# A nanobody against the leucine-rich face of an ArsR/SmtB transcription factor

A lone cysteine stands out among the leucines at this site on an ArsR/SmtB family transcription factor from Kocuria. Around it, helices and their adjoining loops form the surface that our binder, a nanobody, faces.

Target: MNRSLARPTPAEPVSSLTEVLSALGNPVRLAVVVEVATRGPLSPGEIQVGVAASTLSQHLGVLRRAGIIRQETVGLRRPCHLRRKELSAGFPGLLDCVLELAEGSH

Starting nanobody: EVQLVESGGGLVQAGGSLRLSCAASGSISSIALAGWYRQAPGKQRVVVASILSSGFTLYSNSVKGRFTISRDNAKNTVYLQMNSLKPEDTAVYYCWLLSLSGSAYWGQGTQVTVSS

Backbone model:
């Protein structure tokens, strides 16, 4: 009996502008995005934003569903990547307007 | 067809205040994200304040506590209240906005000059 192997789907497409801005309009989620943007790809355990692991997991889900981050498997690690190219292509100027202010000051 | 018109710039002494306005002419959908950028002589244009459709605001550290971004959705207008102005705030200020349809627009710029 052949068993169909489920293959992970590609990362979610970038959602509507409203969904993206809703996801970014939260201090914890914004801090997560800044961490990933400045330190490069990070597994959930490497993200230090001052919340419990279960809370972080929920926020990562929101960011992933909004298409702001994608997560891949690299060996035993599950690094989160900022989808900078996709967001910039879909919403020119959005990341500059939001992330430069969140990170570029320090 | 859509134009952003900044106003409210000018010459002010250090410690003074100015209020910039950015009004959209023509037909645009609601503002999803707006920002104020500035470009000082010989420098790159940088964002100093932004406001999301939810009302969530962000500021650069250089202006935090002194500048306040706000919006009036009924007028499709974005404001920047600038208090405690310093000579290093001297720049051409540009508004930028992203409509809900995903279209982005720049204003023409308004000069702000802060004398010591």
């Amino acid at each position: 009996m052949n068993r169909s192997l489920a293959r992970p789907t590609p990362a979610e497409p970038v959602s509507s502008l409203t969904e993206v801005l809703s996801a970014l309009g939260n201090p914890v989620r914004l801090a997560v995005v800044v961490e990933v943007a400045t330190r490069g790809p990070l597994s959930p355990g490497e993200i230090q934003v001052g919340v419990a692991a279960s809370t972080l997991s929920q926020h990562l889900g929101v960011l992933r569903r909004a298409g702001i981050i994608r997560q891949e498997t690299v060996g035993l690690r599950r690094p989160c990547h900022l989808r900078r190219k996709e967001l910039s292509a879909g919403f020119p100027g959005l990341l500059d307007c939001v992330l430069e202010l969140a990170e570029g000051s320090h | 067809e859509v134009q952003l018109v900044e106003s409210g710039g000018g010459l002010v002494q250090a410690g003074g205040s100015l209020r910039l306005s950015c009004a959209a002419s023509g037909s645009i959908s609601s503002i999803a994200l707006a920002g104020w950028y500035r470009q000082a002589p010989g420098k790159q244009r940088v964002v100093v304040a932004s406001i999301l459709s939810s009302g969530f605001t962000l500021y650069s550290n250089s202006v935090k506590g002194r500048f306040t971004i706000s919006r009036d959705n009924a007028k499709n207008t974005v404001y920047l209240q600038m208090n405690s102005l310093k000579p290093e705030d001297t720049a051409v200020y540009y508004c930028w906005l992203l409509s809900l349809s995903g279209s982005a627009y720049w204003g023409q710029g308004t000069q702000v000059t802060v004398s010591s």

Nothing here is measured in a lab: the structures are computed, and so is every effect. Numbering is sequential along each chain and follows no antibody scheme. Edits are always in the binder, and each mutant is compared with the parent sequence, the best design up to that point.

## The CDR3 side and the neighbouring CDR2

The first mutant carries W96M and L98F in CDR3, and is predicted to be strongly affinity-reducing. In the parent, W96 lies against target G93 and C97, and L98 against target L17 and L94. The mutant cannot be placed reliably. Losing the broad indole or crowding position 98 could each be responsible.

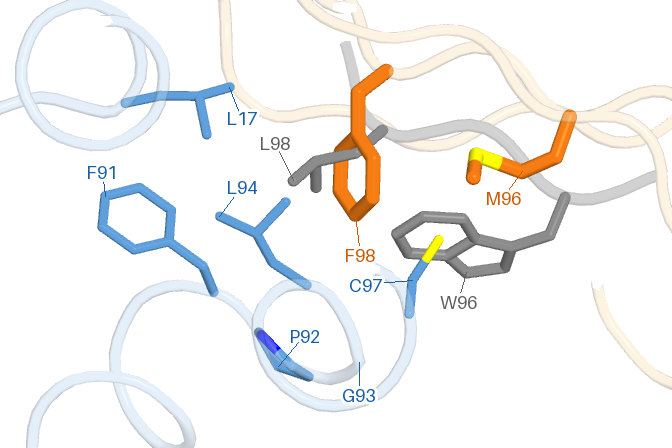
W96M and L98F near target L17, F91, L94 and C97, with old side chains gray, new ones orange and target residues blue. The close-ups each come from a single predicted structure, whose polar contacts are dashed; the description keeps to bonds found in a majority of the models.

Per the model, binding after L52F in CDR2 and G102L in CDR3 moves upward. F52 keeps target L21 and L24 and adds G25 and V98, while L102 reaches target L17 and F91 where glycine has no steady contact. Binder L33 loses target L21. Either edit may help by burying more nonpolar surface, and both enter the parent sequence.

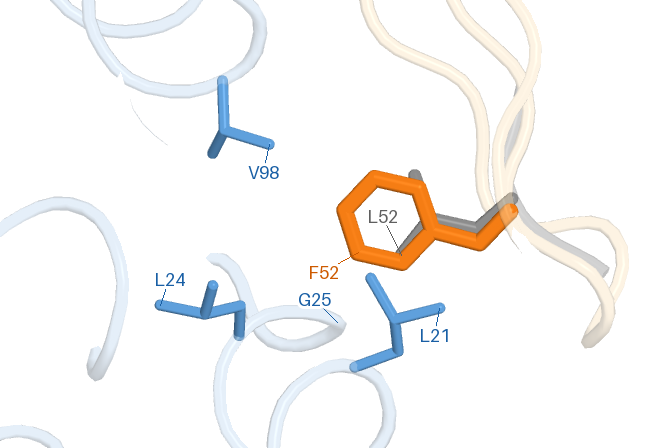
L52F beside target L21, L24, G25 and V98.

## CDR2 at the proline loop, CDR1 at the helices

What is modeled next is F56S in CDR2, and it appears to impair binding severely. The parent's ring covers target G25, P27 and L30, and with serine no dependable complex emerges. A small hydroxyl side chain probably cannot replace a flat face laid over glycine and proline.

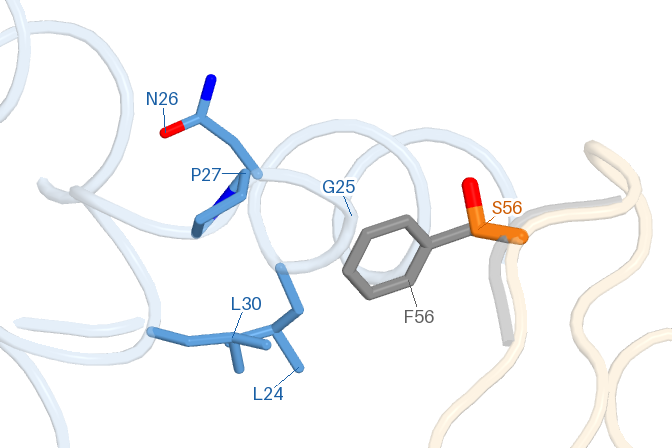
F56S laid onto the earlier design's pose, near target G25, P27 and L30.

Pairing L33V in CDR1 with F56Y is classed as strongly affinity-reducing in the prediction. Binder L33 meets target L94 in the parent and F56 covers the loop, but the mutant's placement is uncertain. Valine may be too short, or the tyrosine hydroxyl costly to bury.

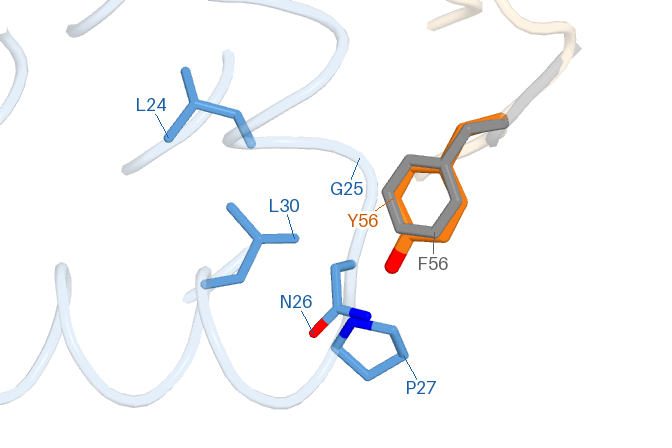
F56Y laid onto the earlier design's pose, near target G25, N26, P27 and L30.

After A32M in CDR1, computed binding moves sharply downward. The alanine rests against target L17, and methionine leaves no trustworthy arrangement to inspect. My inference is that a long side chain has too little room here.

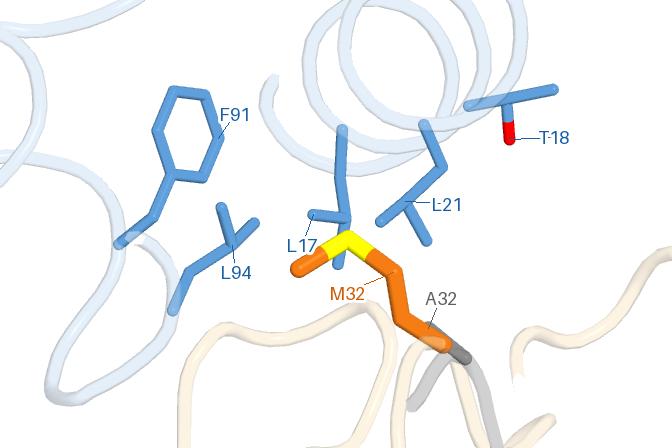
A32M laid onto the earlier design's pose, near target L17, L21, F91 and L94.

## The CDR3 tip and the margins of the interface

Here the modeled edit is S101G in CDR3, and it appears to enhance binding. Neither serine nor glycine holds a steady target contact, so the contacts do not explain the gain. Glycine may let the loop turn more easily. It joins the parent sequence.

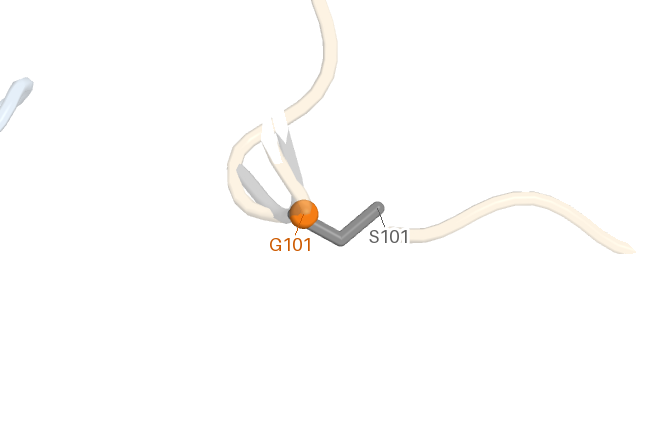
S101G, with no target residue close enough to be drawn.

The mutant with A32G and the CDR2 edit Y59L is predicted to be affinity-neutral. Alanine's contact with target L17 gives way to a graze of L17 and L21, and position 59 only brushes target L101 either way. Binder L98 gains target F91 and binder L100 gains target L17, perhaps offsetting the lost methyl. The parent stays as it is.

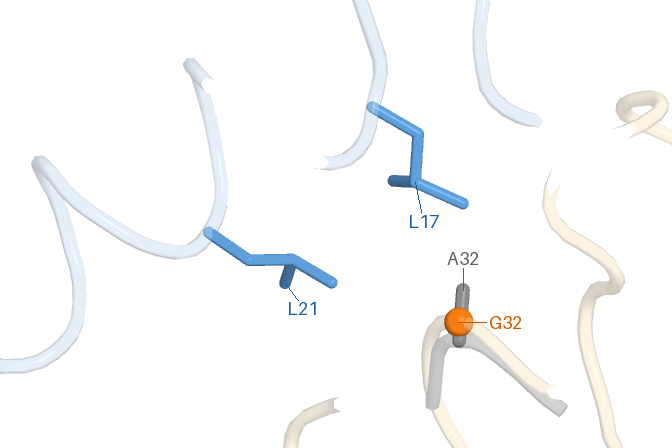
A32G beside target L17 and L21.

With F56N and L102F, the model moves binding far downward. In the parent, F56 spans target G25, N26, P27 and L30, and L102 meets target L17 and F91. The mutant finds no reliable fit. A polar residue at 56 echoes F56S, although the bulkier ring at 102 may contribute.

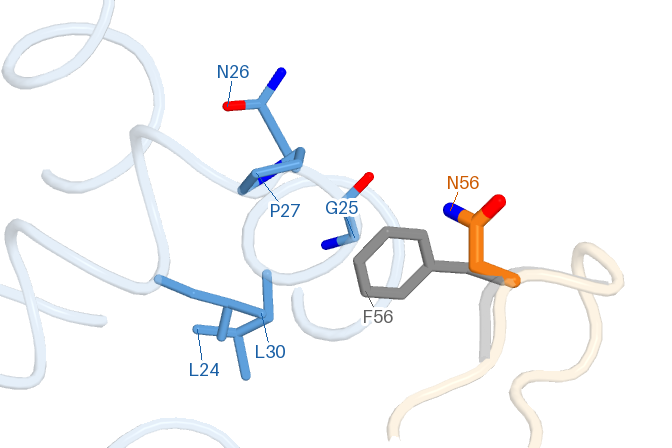
F56N laid onto the earlier design's pose, near target G25, N26, P27 and L30.

A32G is now modeled with S50A in CDR2, and the pair appears to enhance binding. G32 again skims target L17 and L21, and binder L98 and L100 again pick up target F91 and L17, respectively. Position 50 lies at the fringe of target C97 and L101 before and after, while framework V47 loses target C97. Removing a hydroxyl beside nonpolar surface may help, but S50A is never tested alone, and Y59L could have masked a benefit of A32G. Both edits are carried forward.

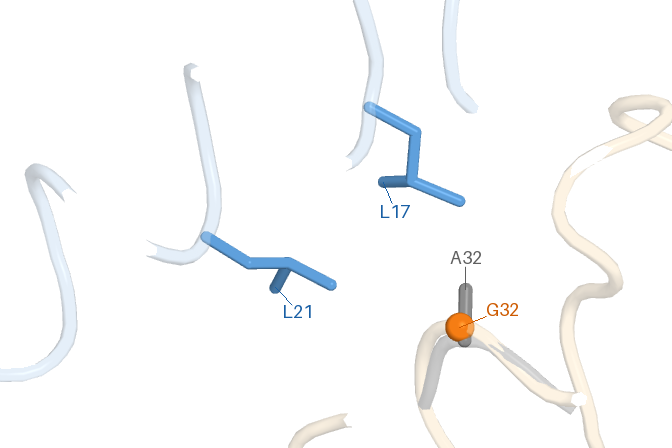
A32G with target L17 and L21 alongside.

## Across the middle of the interface

F52Q with L98F is classed as strongly affinity-reducing by the model. The parent's F52 contacts target L21, L24, G25 and V98, and its L98 contacts target L17, F91 and L94. No convincing complex forms for the mutant. An amide among leucines is a plausible cause, as is a poorly fitting ring at 98.

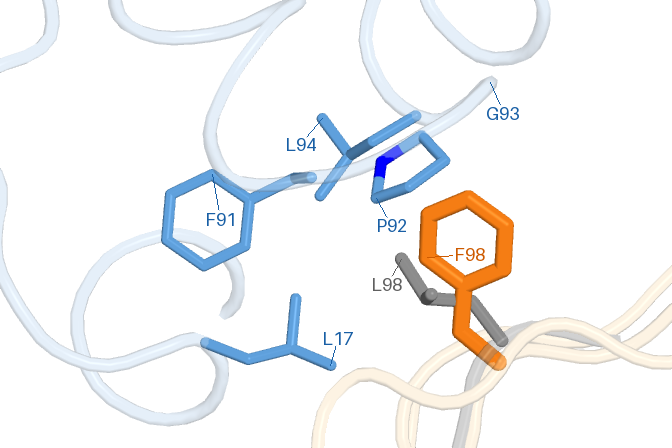
L98F laid onto the earlier design's pose, near target L17, F91 and L94.

Predicted binding after F52L and F56L moves downward. L52 holds target L21 and L24 but gives up G25 and V98, and L56 retains only target G25. Binder V47 also loses its backbone hydrogen bond to target E100. Hydrophobicity alone seems insufficient for this pair, since the leucines cover less than the rings.

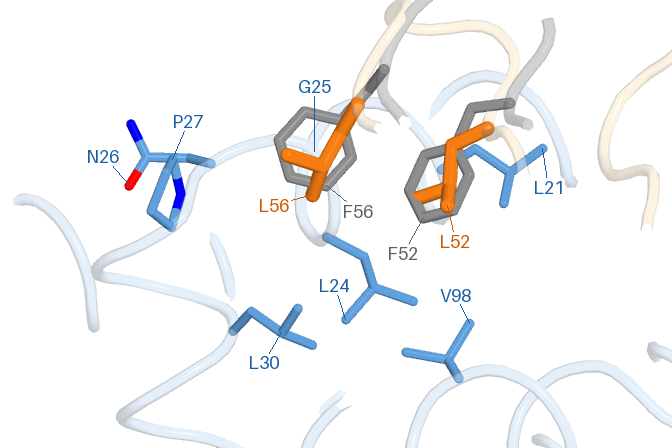
F52L and F56L near target L21, L24, G25, P27, L30 and V98.

What is modeled in this case is L58P in CDR2 with L100P in CDR3, and it appears to impair binding greatly. Binder L58 normally meets target L30 and L101, and binder L100 meets target L17. The mutant has no well-defined position on the target. Proline shortens the reach and constrains the backbone, which could hurt at either site.

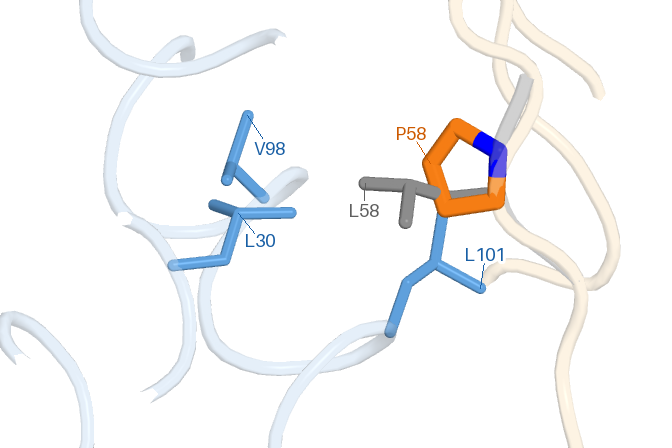
L58P laid onto the earlier design's pose, near target L30, V98 and L101.

## Around target L94

The L33Y mutant is predicted to be strongly affinity-reducing. Leucine sits among target L21, L94 and C97. Tyrosine trades C97 for L17 and hydrogen-bonds to the target backbone at F91, P92 and L94. Meanwhile binder F56 loses target P27 and binder L98 loses target L94, suggesting that the new bonds do not repay the disturbed packing.

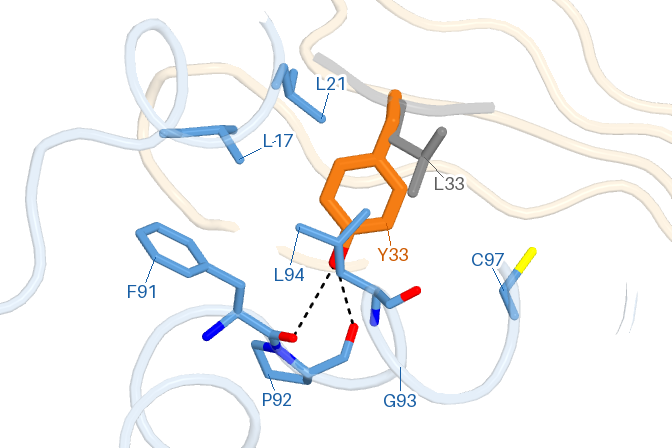
L33Y among target L17, L21, F91, P92, L94 and C97.

Per the model, L98Y with L100Y moves binding downward. Y98 keeps the leucine's partners and adds target P92, and Y100 extends from target L17 to T18 and L21. Yet binder L33 loses target L94. The larger rings may gain at the edge while loosening the centre.

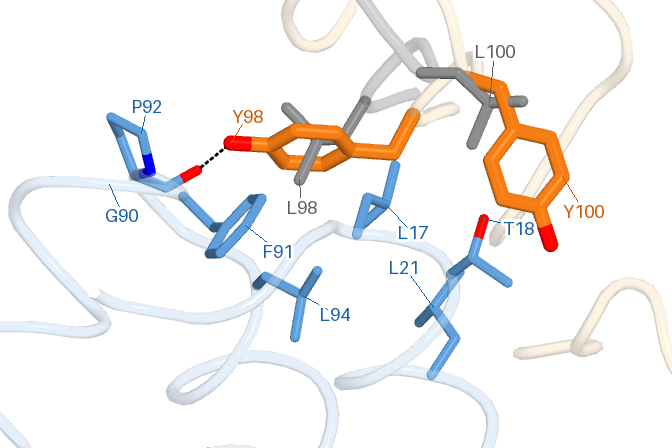
L98Y and L100Y near target L17, T18, L21, F91, P92 and L94.

Modeled together, L33I and F56N appear to impair binding severely. I33 keeps only target L94, which binder L98 loses. N56 exchanges the ring's broad coverage for a hydrogen bond to the backbone of target G25. This fits a need for nonpolar surface at 56, though isoleucine's branching may also cost something.

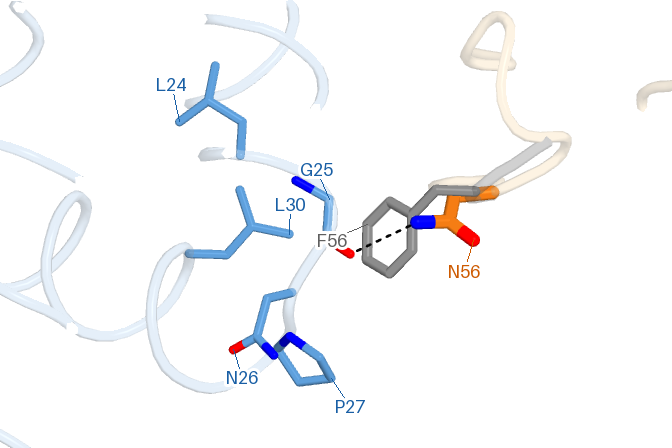
F56N beside target G25, N26, P27 and L30.

For L33F with F52L, the computed classification is strongly affinity-reducing. F33 keeps the leucine's partners and adds target V98, while L52 gives up target G25 and V98. Binder V47 regains target C97, but binder W96 loses it and binder L98 loses target L94. A ring at 33 may push CDR3 away, compounding the smaller side chain at 52.

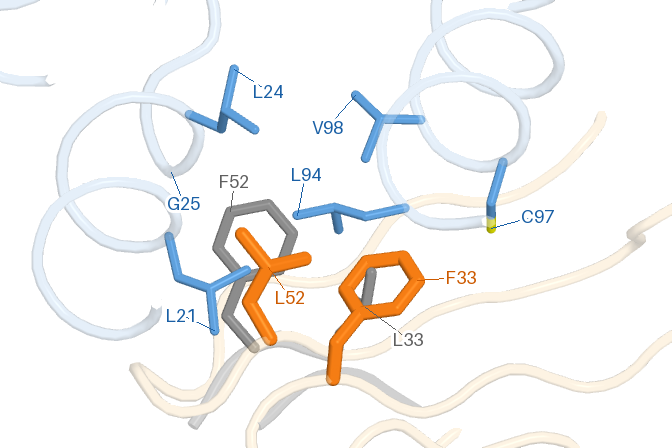
L33F and F52L near target L21, L24, G25, L94, C97 and V98.

## The whole interface

The best design carries A32G, S50A, L52F, S101G and G102L. It is predicted to bind far better than the start, and its interface is modeled with confidence.

Final nanobody: EVQLVESGGGLVQAGGSLRLSCAASGSISSIGLAGWYRQAPGKQRVVVAAIFSSGFTLYSNSVKGRFTISRDNAKNTVYLQMNSLKPEDTAVYYCWLLSLGLSAYWGQGTQVTVSS

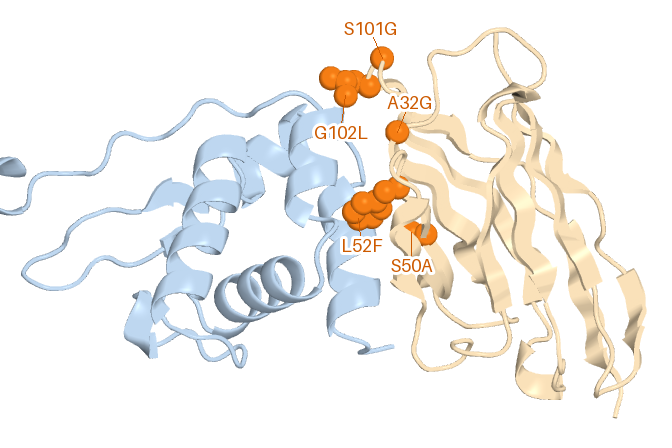
The final complex, with the target pale blue, the binder pale orange and side chains that differ from the start as orange spheres.

The predictions favor a closely fitted nonpolar surface. In CDR2 they favor phenylalanine at 52, against target L21, L24, G25 and V98, and at 56, over the target's G25–P27 loop. Leucine is preferred at binder position 33, among target L21, L94 and C97. CDR3 supplies leucines at 98, 100 and 102 around target L17, with W96 over target G93 and C97. Binder V47 and L58 flank target L101, and the V47 backbone bonds to target E100. Small residues suit binder positions 32, 50 and 101.

The predictions argue against a long side chain at 32, a small polar one at 56, and tyrosine at 33. Other replacements at 33 and 56, glutamine at 52, methionine at 96, rings in place of the CDR3 leucines, and prolines at 58 and 100 also fare poorly, but only in paired edits, so the blame is less certain. In these models, new hydrogen bonds do not make up for lost nonpolar fit.